A binder for this site on interleukin-17 from Callorhinchus milii faces a mixed surface. Aromatic and aliphatic side chains offer something to bury, but they lie among backbone groups and polar residues that need new partners if water is displaced. Nothing here is measured in a lab: every structure and every outcome is a computed prediction.

Target sequence: MFMKVQLFVCLVFLSWLGQSVEGRTHCAEPSDKKLSQQLRRVTPSYSLNPVLELVADEDLGNSHRMSLREIGEQSTSPWSYRVNSDKTRYPRKLLEAHCLLKACLGADHQIDPTMRSVPFNTTITVLRRREKCKHGTHLYKVAQENIAMFCVCVVP

Starting 80-residue minibinder: MEEYEFFIVANGKKVIRVIRRYDGDDDEDAEDLIRRIREELKKAKGPFIAFRFPKDELTDEVIEELDEIAEALVEEFEKQ

Modelled complex:
Amino acid sequence: MFMKVQLFVCLVFLSWLGQSVEGRTHCAEPSDKKLSQQLRRVTPSYSLNPVLELVADEDLGNSHRMSLREIGEQSTSPWSYRVNSDKTRYPRKLLEAHCLLKACLGADHQIDPTMRSVPFNTTITVLRRREKCKHGTHLYKVAQENIAMFCVCVVP
Amino acid sequence: MEEYEFFIVANGKKVIRVIRRYDGDDDEDAEDLIRRIREELKKAKGPFIAFRFPKDELTDEVIEELDEIAEALVEEFEKQ
């Protein structure tokens, strides 16, 4: 009695697993070229702003504009960039500014605790993956994302 | 002869200053300049960024790039 029941449960589970694997048709990703073209159609101003060009660069590290990283370190509110990764967003990787100090640098190149370094955020346009497929391919929609572009000094 | 150049973006304005150190007769410390600018910016009630560069590290290409970045920073400040 027990052997027949366990065998039946195993066969049902194996049938379920087989159906799940065969029925697991998933959406493919559009090509990066297609997504890049779609994004550029809605963000023509990015090419006129070197900060936006840097943070929204689809190919991080290939830009000849690495000067913002070096310039950020020369600031009195110094910052560096960290990679922000998201598999459901295009660009899949963005650069996000990270303040290196909580305070600012003063005239003596020492920390001045009377001023704070804070992120300066802007809203950028991205493509966000929808949950629905169309013809076996993921659809992307225009979306907005808040990202730190650099750090500034503020006087509390 | 040692010279410094500062790019300052505050309250949506760009301020570029060139500081030149002379042979000991007329000398301005970059730290003193930053301190003075900070005091003025406290009166302005706004976020600011300042940069410090030794002049001998500033090529024409770097200066042009700094100018483009400063204009972009002004634009971003104005959005706030």

The binder meets the target through its third strand and two helices. Each variant is made from the parent, meaning the best design so far, and substitutions are always in the binder.

F48Y and I49G alter neighbours on strand 3. F48 rests against target M115 and C153 and makes a backbone hydrogen bond with C153, while I49 touches target W79, F150 and V152. The variant is predicted to lose much of its affinity, and it cannot be placed reliably on the target. Glycine may both empty a hydrophobic space and loosen the strand, though the pair does not separate the two substitutions.

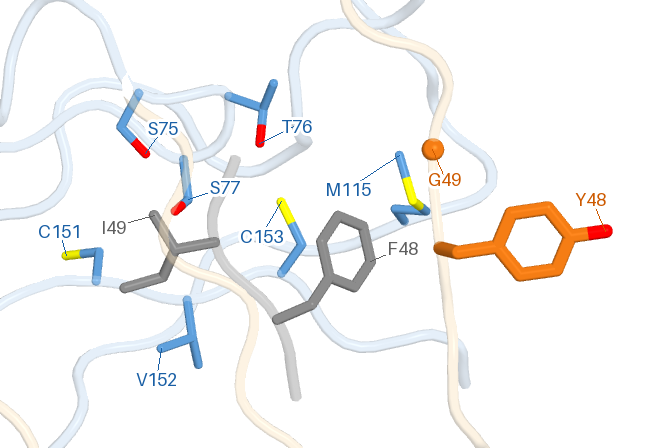
F48Y and I49G near target M115, V152 and C153, with old side chains gray, new ones orange and target residues blue. Throughout, dashed lines are the polar contacts of just the one model drawn; the description keeps to bonds found in a majority of the models.

P47G replaces a strand 3 proline lying against target V152, and A72G a helix 2 alanine with no consistent contact. This variant is modelled as a far weaker binder than the parent. Its position is uncertain, perhaps because two glycines make the backbone too flexible.

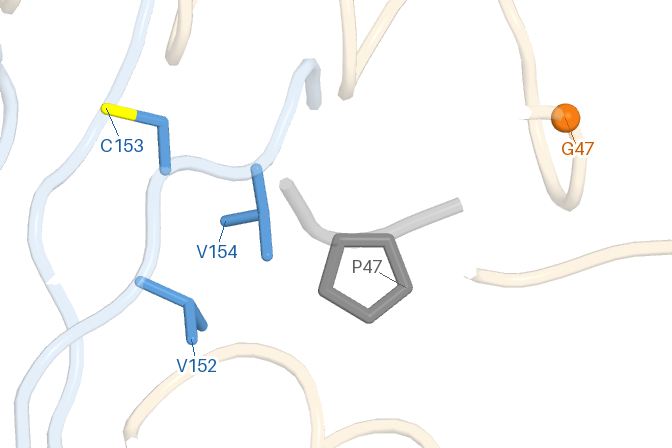
P47G beside target V152, C153 and V154.

E68R reverses a charge on helix 2, where E68 forms a salt bridge with target R65. The variant is expected to show stronger binding, and it becomes the parent. R68 only grazes target P50, and binder E65 also loses its salt bridge to target R65. The contacts do not explain the gain, but those bridges appear dispensable.

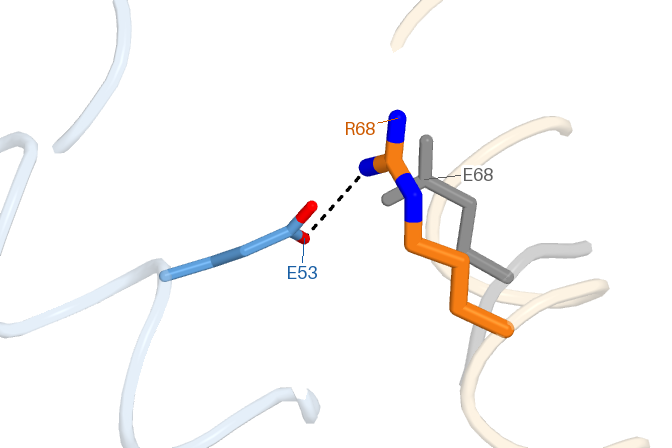
E68R beside target E53.

L66W enlarges a helix 2 residue that just brushes target I71. The bottom line is poorer predicted binding. Tryptophan does settle against target I71, but the binder shifts. Its R38, K42 and R52 gain contacts, while its V62 and E65 leave target I71 and its I69 leaves target W79. The large ring probably levers the helix out of its seat.

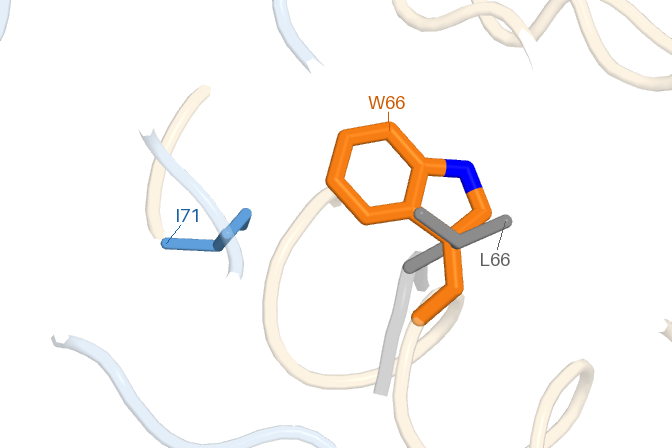
L66W beside target I71.

F53S removes a strand 3 ring that lies on target I71 and Q74, while R68Y replaces the arginine near target P50. The variant loses a great deal of predicted affinity, and no dependable arrangement emerges. Losing the phenylalanine's packing is a plausible cause, although the tyrosine may contribute.

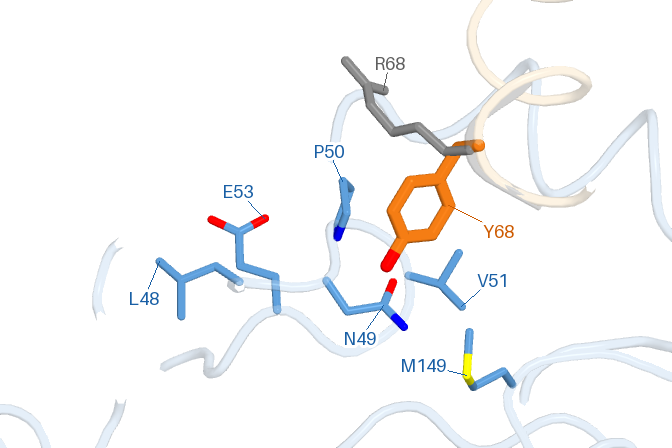
R68Y near target P50, V51 and E53.

A50D changes a strand 3 residue whose backbone hydrogen-bonds to target T76. It comes with E76H on helix 2, where glutamate touches target F120 and hydrogen-bonds to target T122. The result is computed to be a far weaker binder than the parent, with no trustworthy placement. A carboxylate beside paired backbones could be costly both to fit and to strip of water.

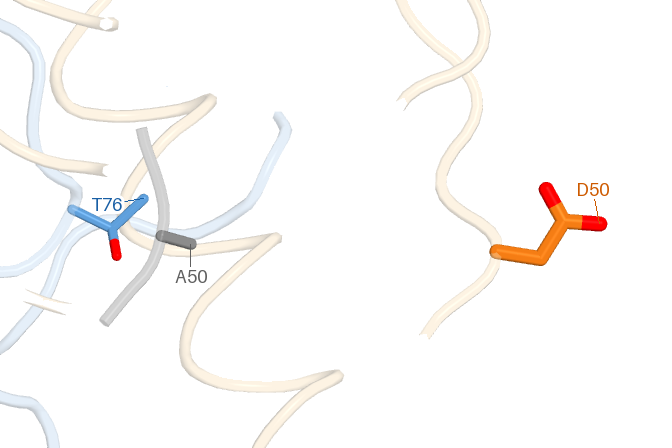
A50D beside target T76.

R52Q acts on strand 3, where arginine leans on target H109 and pairs with the backbone of target Q74. The variant is expected to bind more weakly than the parent. Glutamine keeps both contacts and even adds a hydrogen bond to H109, so the contacts do not account for the loss. Arginine's charge or reach may matter more than that extra bond.

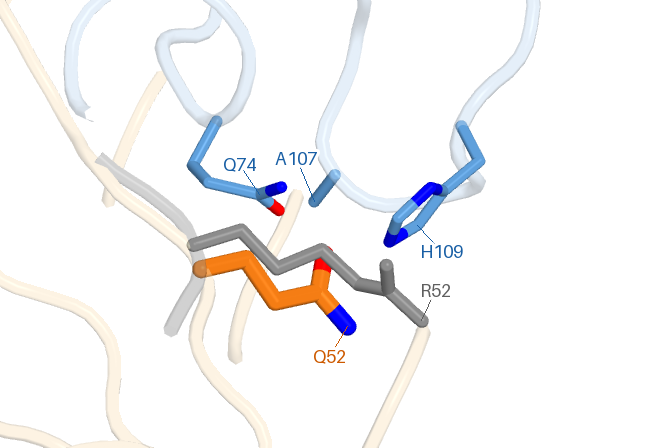
R52Q near target Q74, A107 and H109.

F51H alters the strand 3 ring nestled among target I71, Q74, S75 and W79. A72S alters an alanine that, in this parent, meets target M149 and F150. The bottom line is much poorer predicted binding, with the complex left ill defined. Both substitutions bring polar atoms into largely nonpolar packing, and either could be responsible.

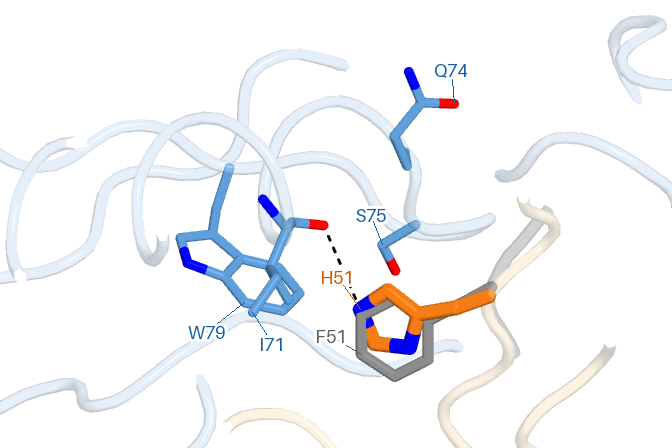
F51H among target I71, Q74, S75 and W79.

A72G removes the methyl group facing target M149 and F150, and K79P changes a helix 2 residue with no lasting target contact. The variant is predicted to lose affinity. The binder moves, G72 only skims target F120, binder L73 leaves target F150, and P79 finds no partner. Lost packing and two poor helix formers are likely contributors.

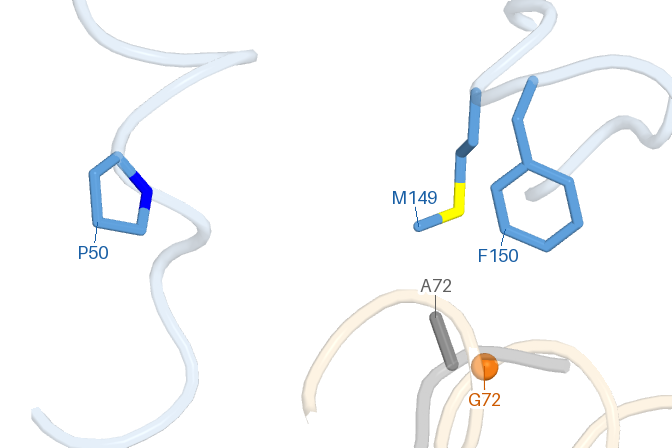
A72G near target P50, M149 and F150.

I69A and A72L redistribute bulk along helix 2, where I69 contacts target W79 and F150, and A72 contacts target M149 and F150. This variant is modelled as a much weaker binder than the parent and has no convincing bound position. It may open a cavity at one turn while crowding the next.

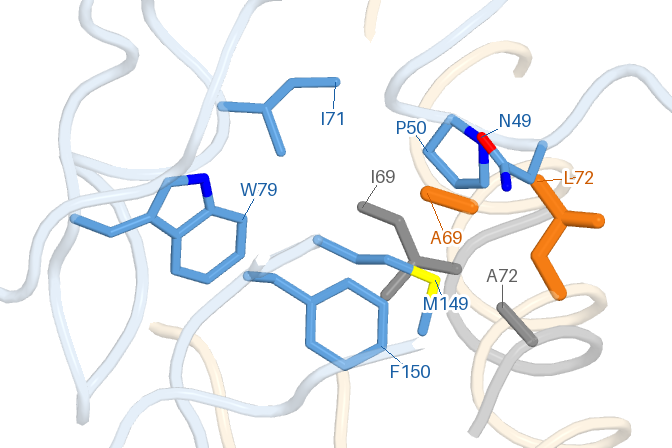
I69A and A72L near target W79, M149 and F150.

F51L replaces the ring against target I71, Q74, S75 and W79, and P54D changes a strand 3 proline with no regular contact. The variant is expected to bind far more weakly than the parent, and its contacts cannot be assigned. Leucine may fill the space less well than a flat ring, though the aspartate could also disturb the fold.

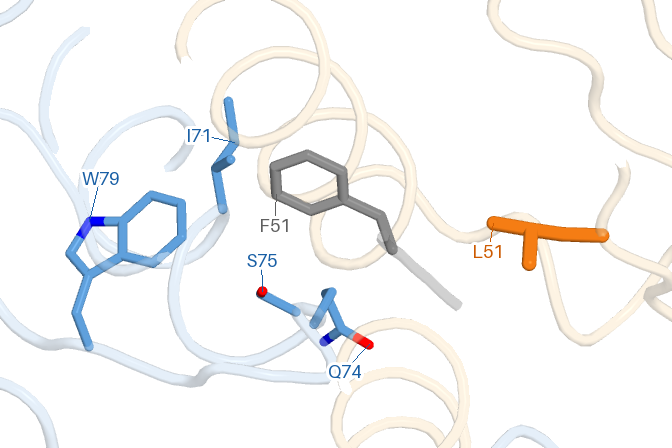
F51L among target I71, Q74, S75 and W79.

R68H changes the residue grazing target P50, and L73S a helix 2 leucine lying on target F120 and F150. The prediction comes down to poorer binding. H68 now sits against target P50, but S73 keeps only target F150, and binder I69 and A72 lose target W79 and F150 respectively. Thinner cover over these aromatic rings probably outweighs the new contacts.

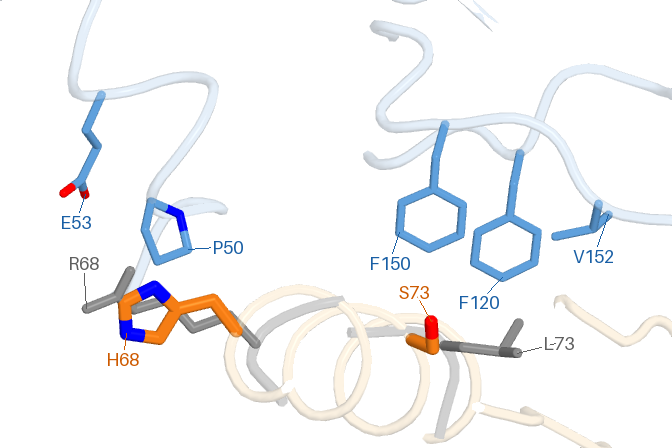
R68H and L73S near target P50, F120 and F150.

E76P replaces the glutamate that touches target F120 and T122 and hydrogen-bonds to the latter. The variant roughly keeps its predicted affinity, and the parent is retained. Proline makes no persistent contact, which suggests that the glutamate's interactions add little. It also points toward A50D in the earlier A50D and E76H pair, without proving the case.

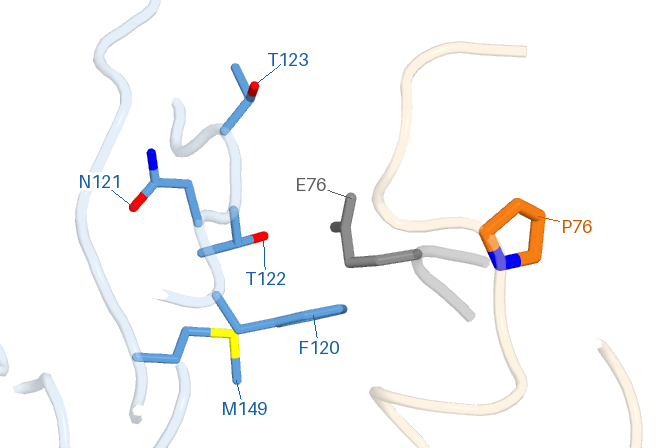
E76P near target F120, T122 and M149.

A50S adds a hydroxyl where the binder's backbone pairs with target T76, and I69L moves a branch in the side chain touching target W79 and F150. The variant is computed to be a far weaker binder than the parent, without a reliable placement. Both substitutions are chemically modest, so at least one position seems to demand a close fit.

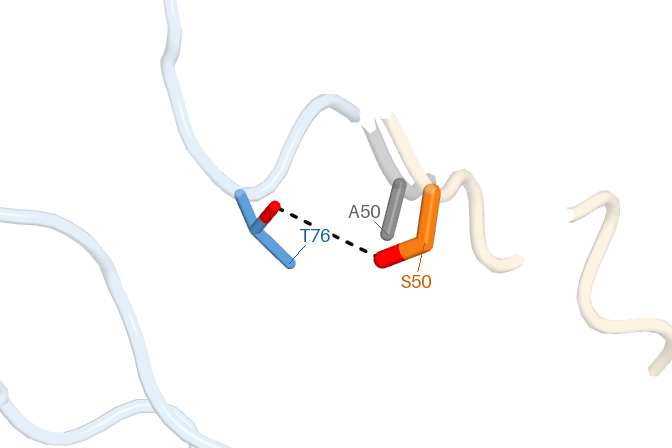
A50S beside target T76.

P47M replaces the proline against target V152, and A50G trims the residue paired with target T76. The variant is expected to show stronger binding and becomes the parent, carrying E68R with it. M47 reaches target F120 as well as V152, and G50 keeps the backbone hydrogen bonds. On helix 1, binder E31, I34 and L41 pick up target A107, G106 and V155 respectively. Longer hydrophobic reach, a closer-lying strand or both may explain the gain.

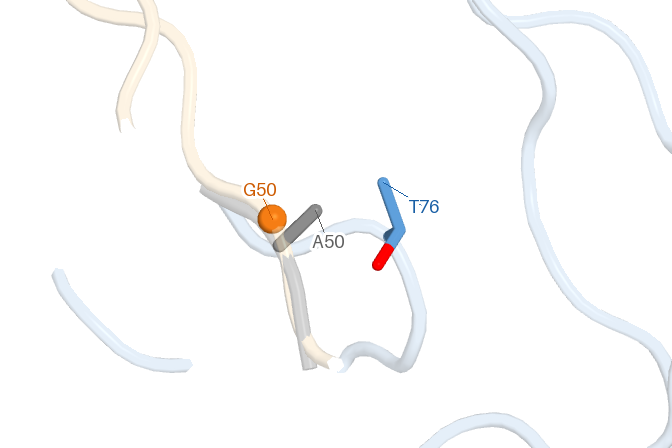
A50G beside target T76.

I49P changes a residue now resting on target S75 and W79, and R52Y the arginine that meets target Q74 and H109. The bottom line is far poorer predicted binding, with no well-defined complex. Proline lacks an amide hydrogen and suits strands badly, so it may distort this one. Losing the arginine may add to the cost.

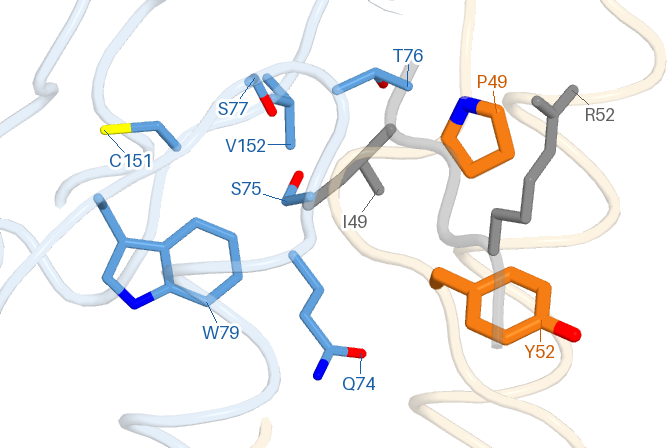
I49P and R52Y near target Q74, S75 and W79.

F48Y adds a hydroxyl to the ring touching target T76, M115 and C153, while L73F enlarges the leucine on target F120 and F150. The variant gains predicted affinity and becomes the parent. Y48 gives up target T76 but keeps M115 and C153, backbone bond included, and F73 extends to target V152. Binder F7 now meets target T76, and binder I49 regains target F150. Fuller aromatic packing is a likely reason, though neither substitution is tested alone. Since tyrosine is tolerated here, I49G looks the likelier cause of the loss with F48Y and I49G.

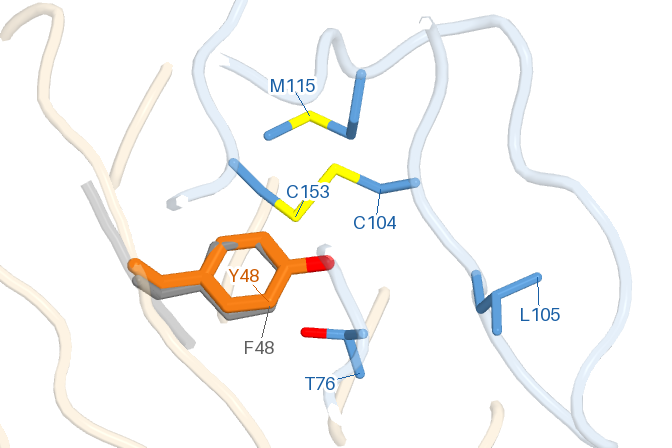
F48Y near target T76, M115 and C153.

This variant is the best design overall. It carries P47M, F48Y, A50G, E68R and L73F, and is predicted to bind far better than the start.

Final sequence: MEEYEFFIVANGKKVIRVIRRYDGDDDEDAEDLIRRIREELKKAKGMYIGFRFPKDELTDEVIEELDRIAEAFVEEFEKQ

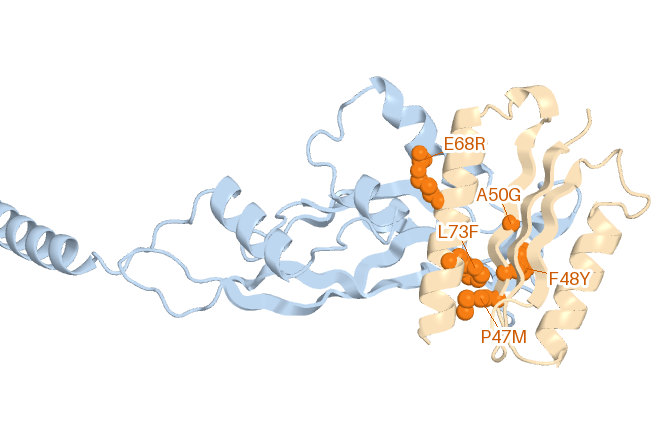
The whole final complex, with the target pale blue, the binder pale orange and side chains that differ from the start as orange spheres.

The predictions favor a binder whose strand 3 hydrogen-bonds to the backbone of target C153, T76 and Q74 through positions 48, 50 and 52. Along that strand they favor methionine at 47, aromatic rings at 48, 51 and 53, isoleucine at 49, minimal bulk at 50 and arginine at 52. On helix 2 they favor isoleucine at 69, alanine at 72 and a large hydrophobe at 73, together covering target W79, F120, M149, F150 and V152. Arginine is preferred to glutamate at binder position 68, while the side-chain contacts of position 76 seem optional.

Many of these preferences rest on paired substitutions and remain inferences. With that caution, the predictions argue against tryptophan at 66, glycine or proline at 49, larger polar groups at 50, and polar or ill-fitting side chains at 51, 69, 72 and 73, where the binder lies against the target's aromatic rings.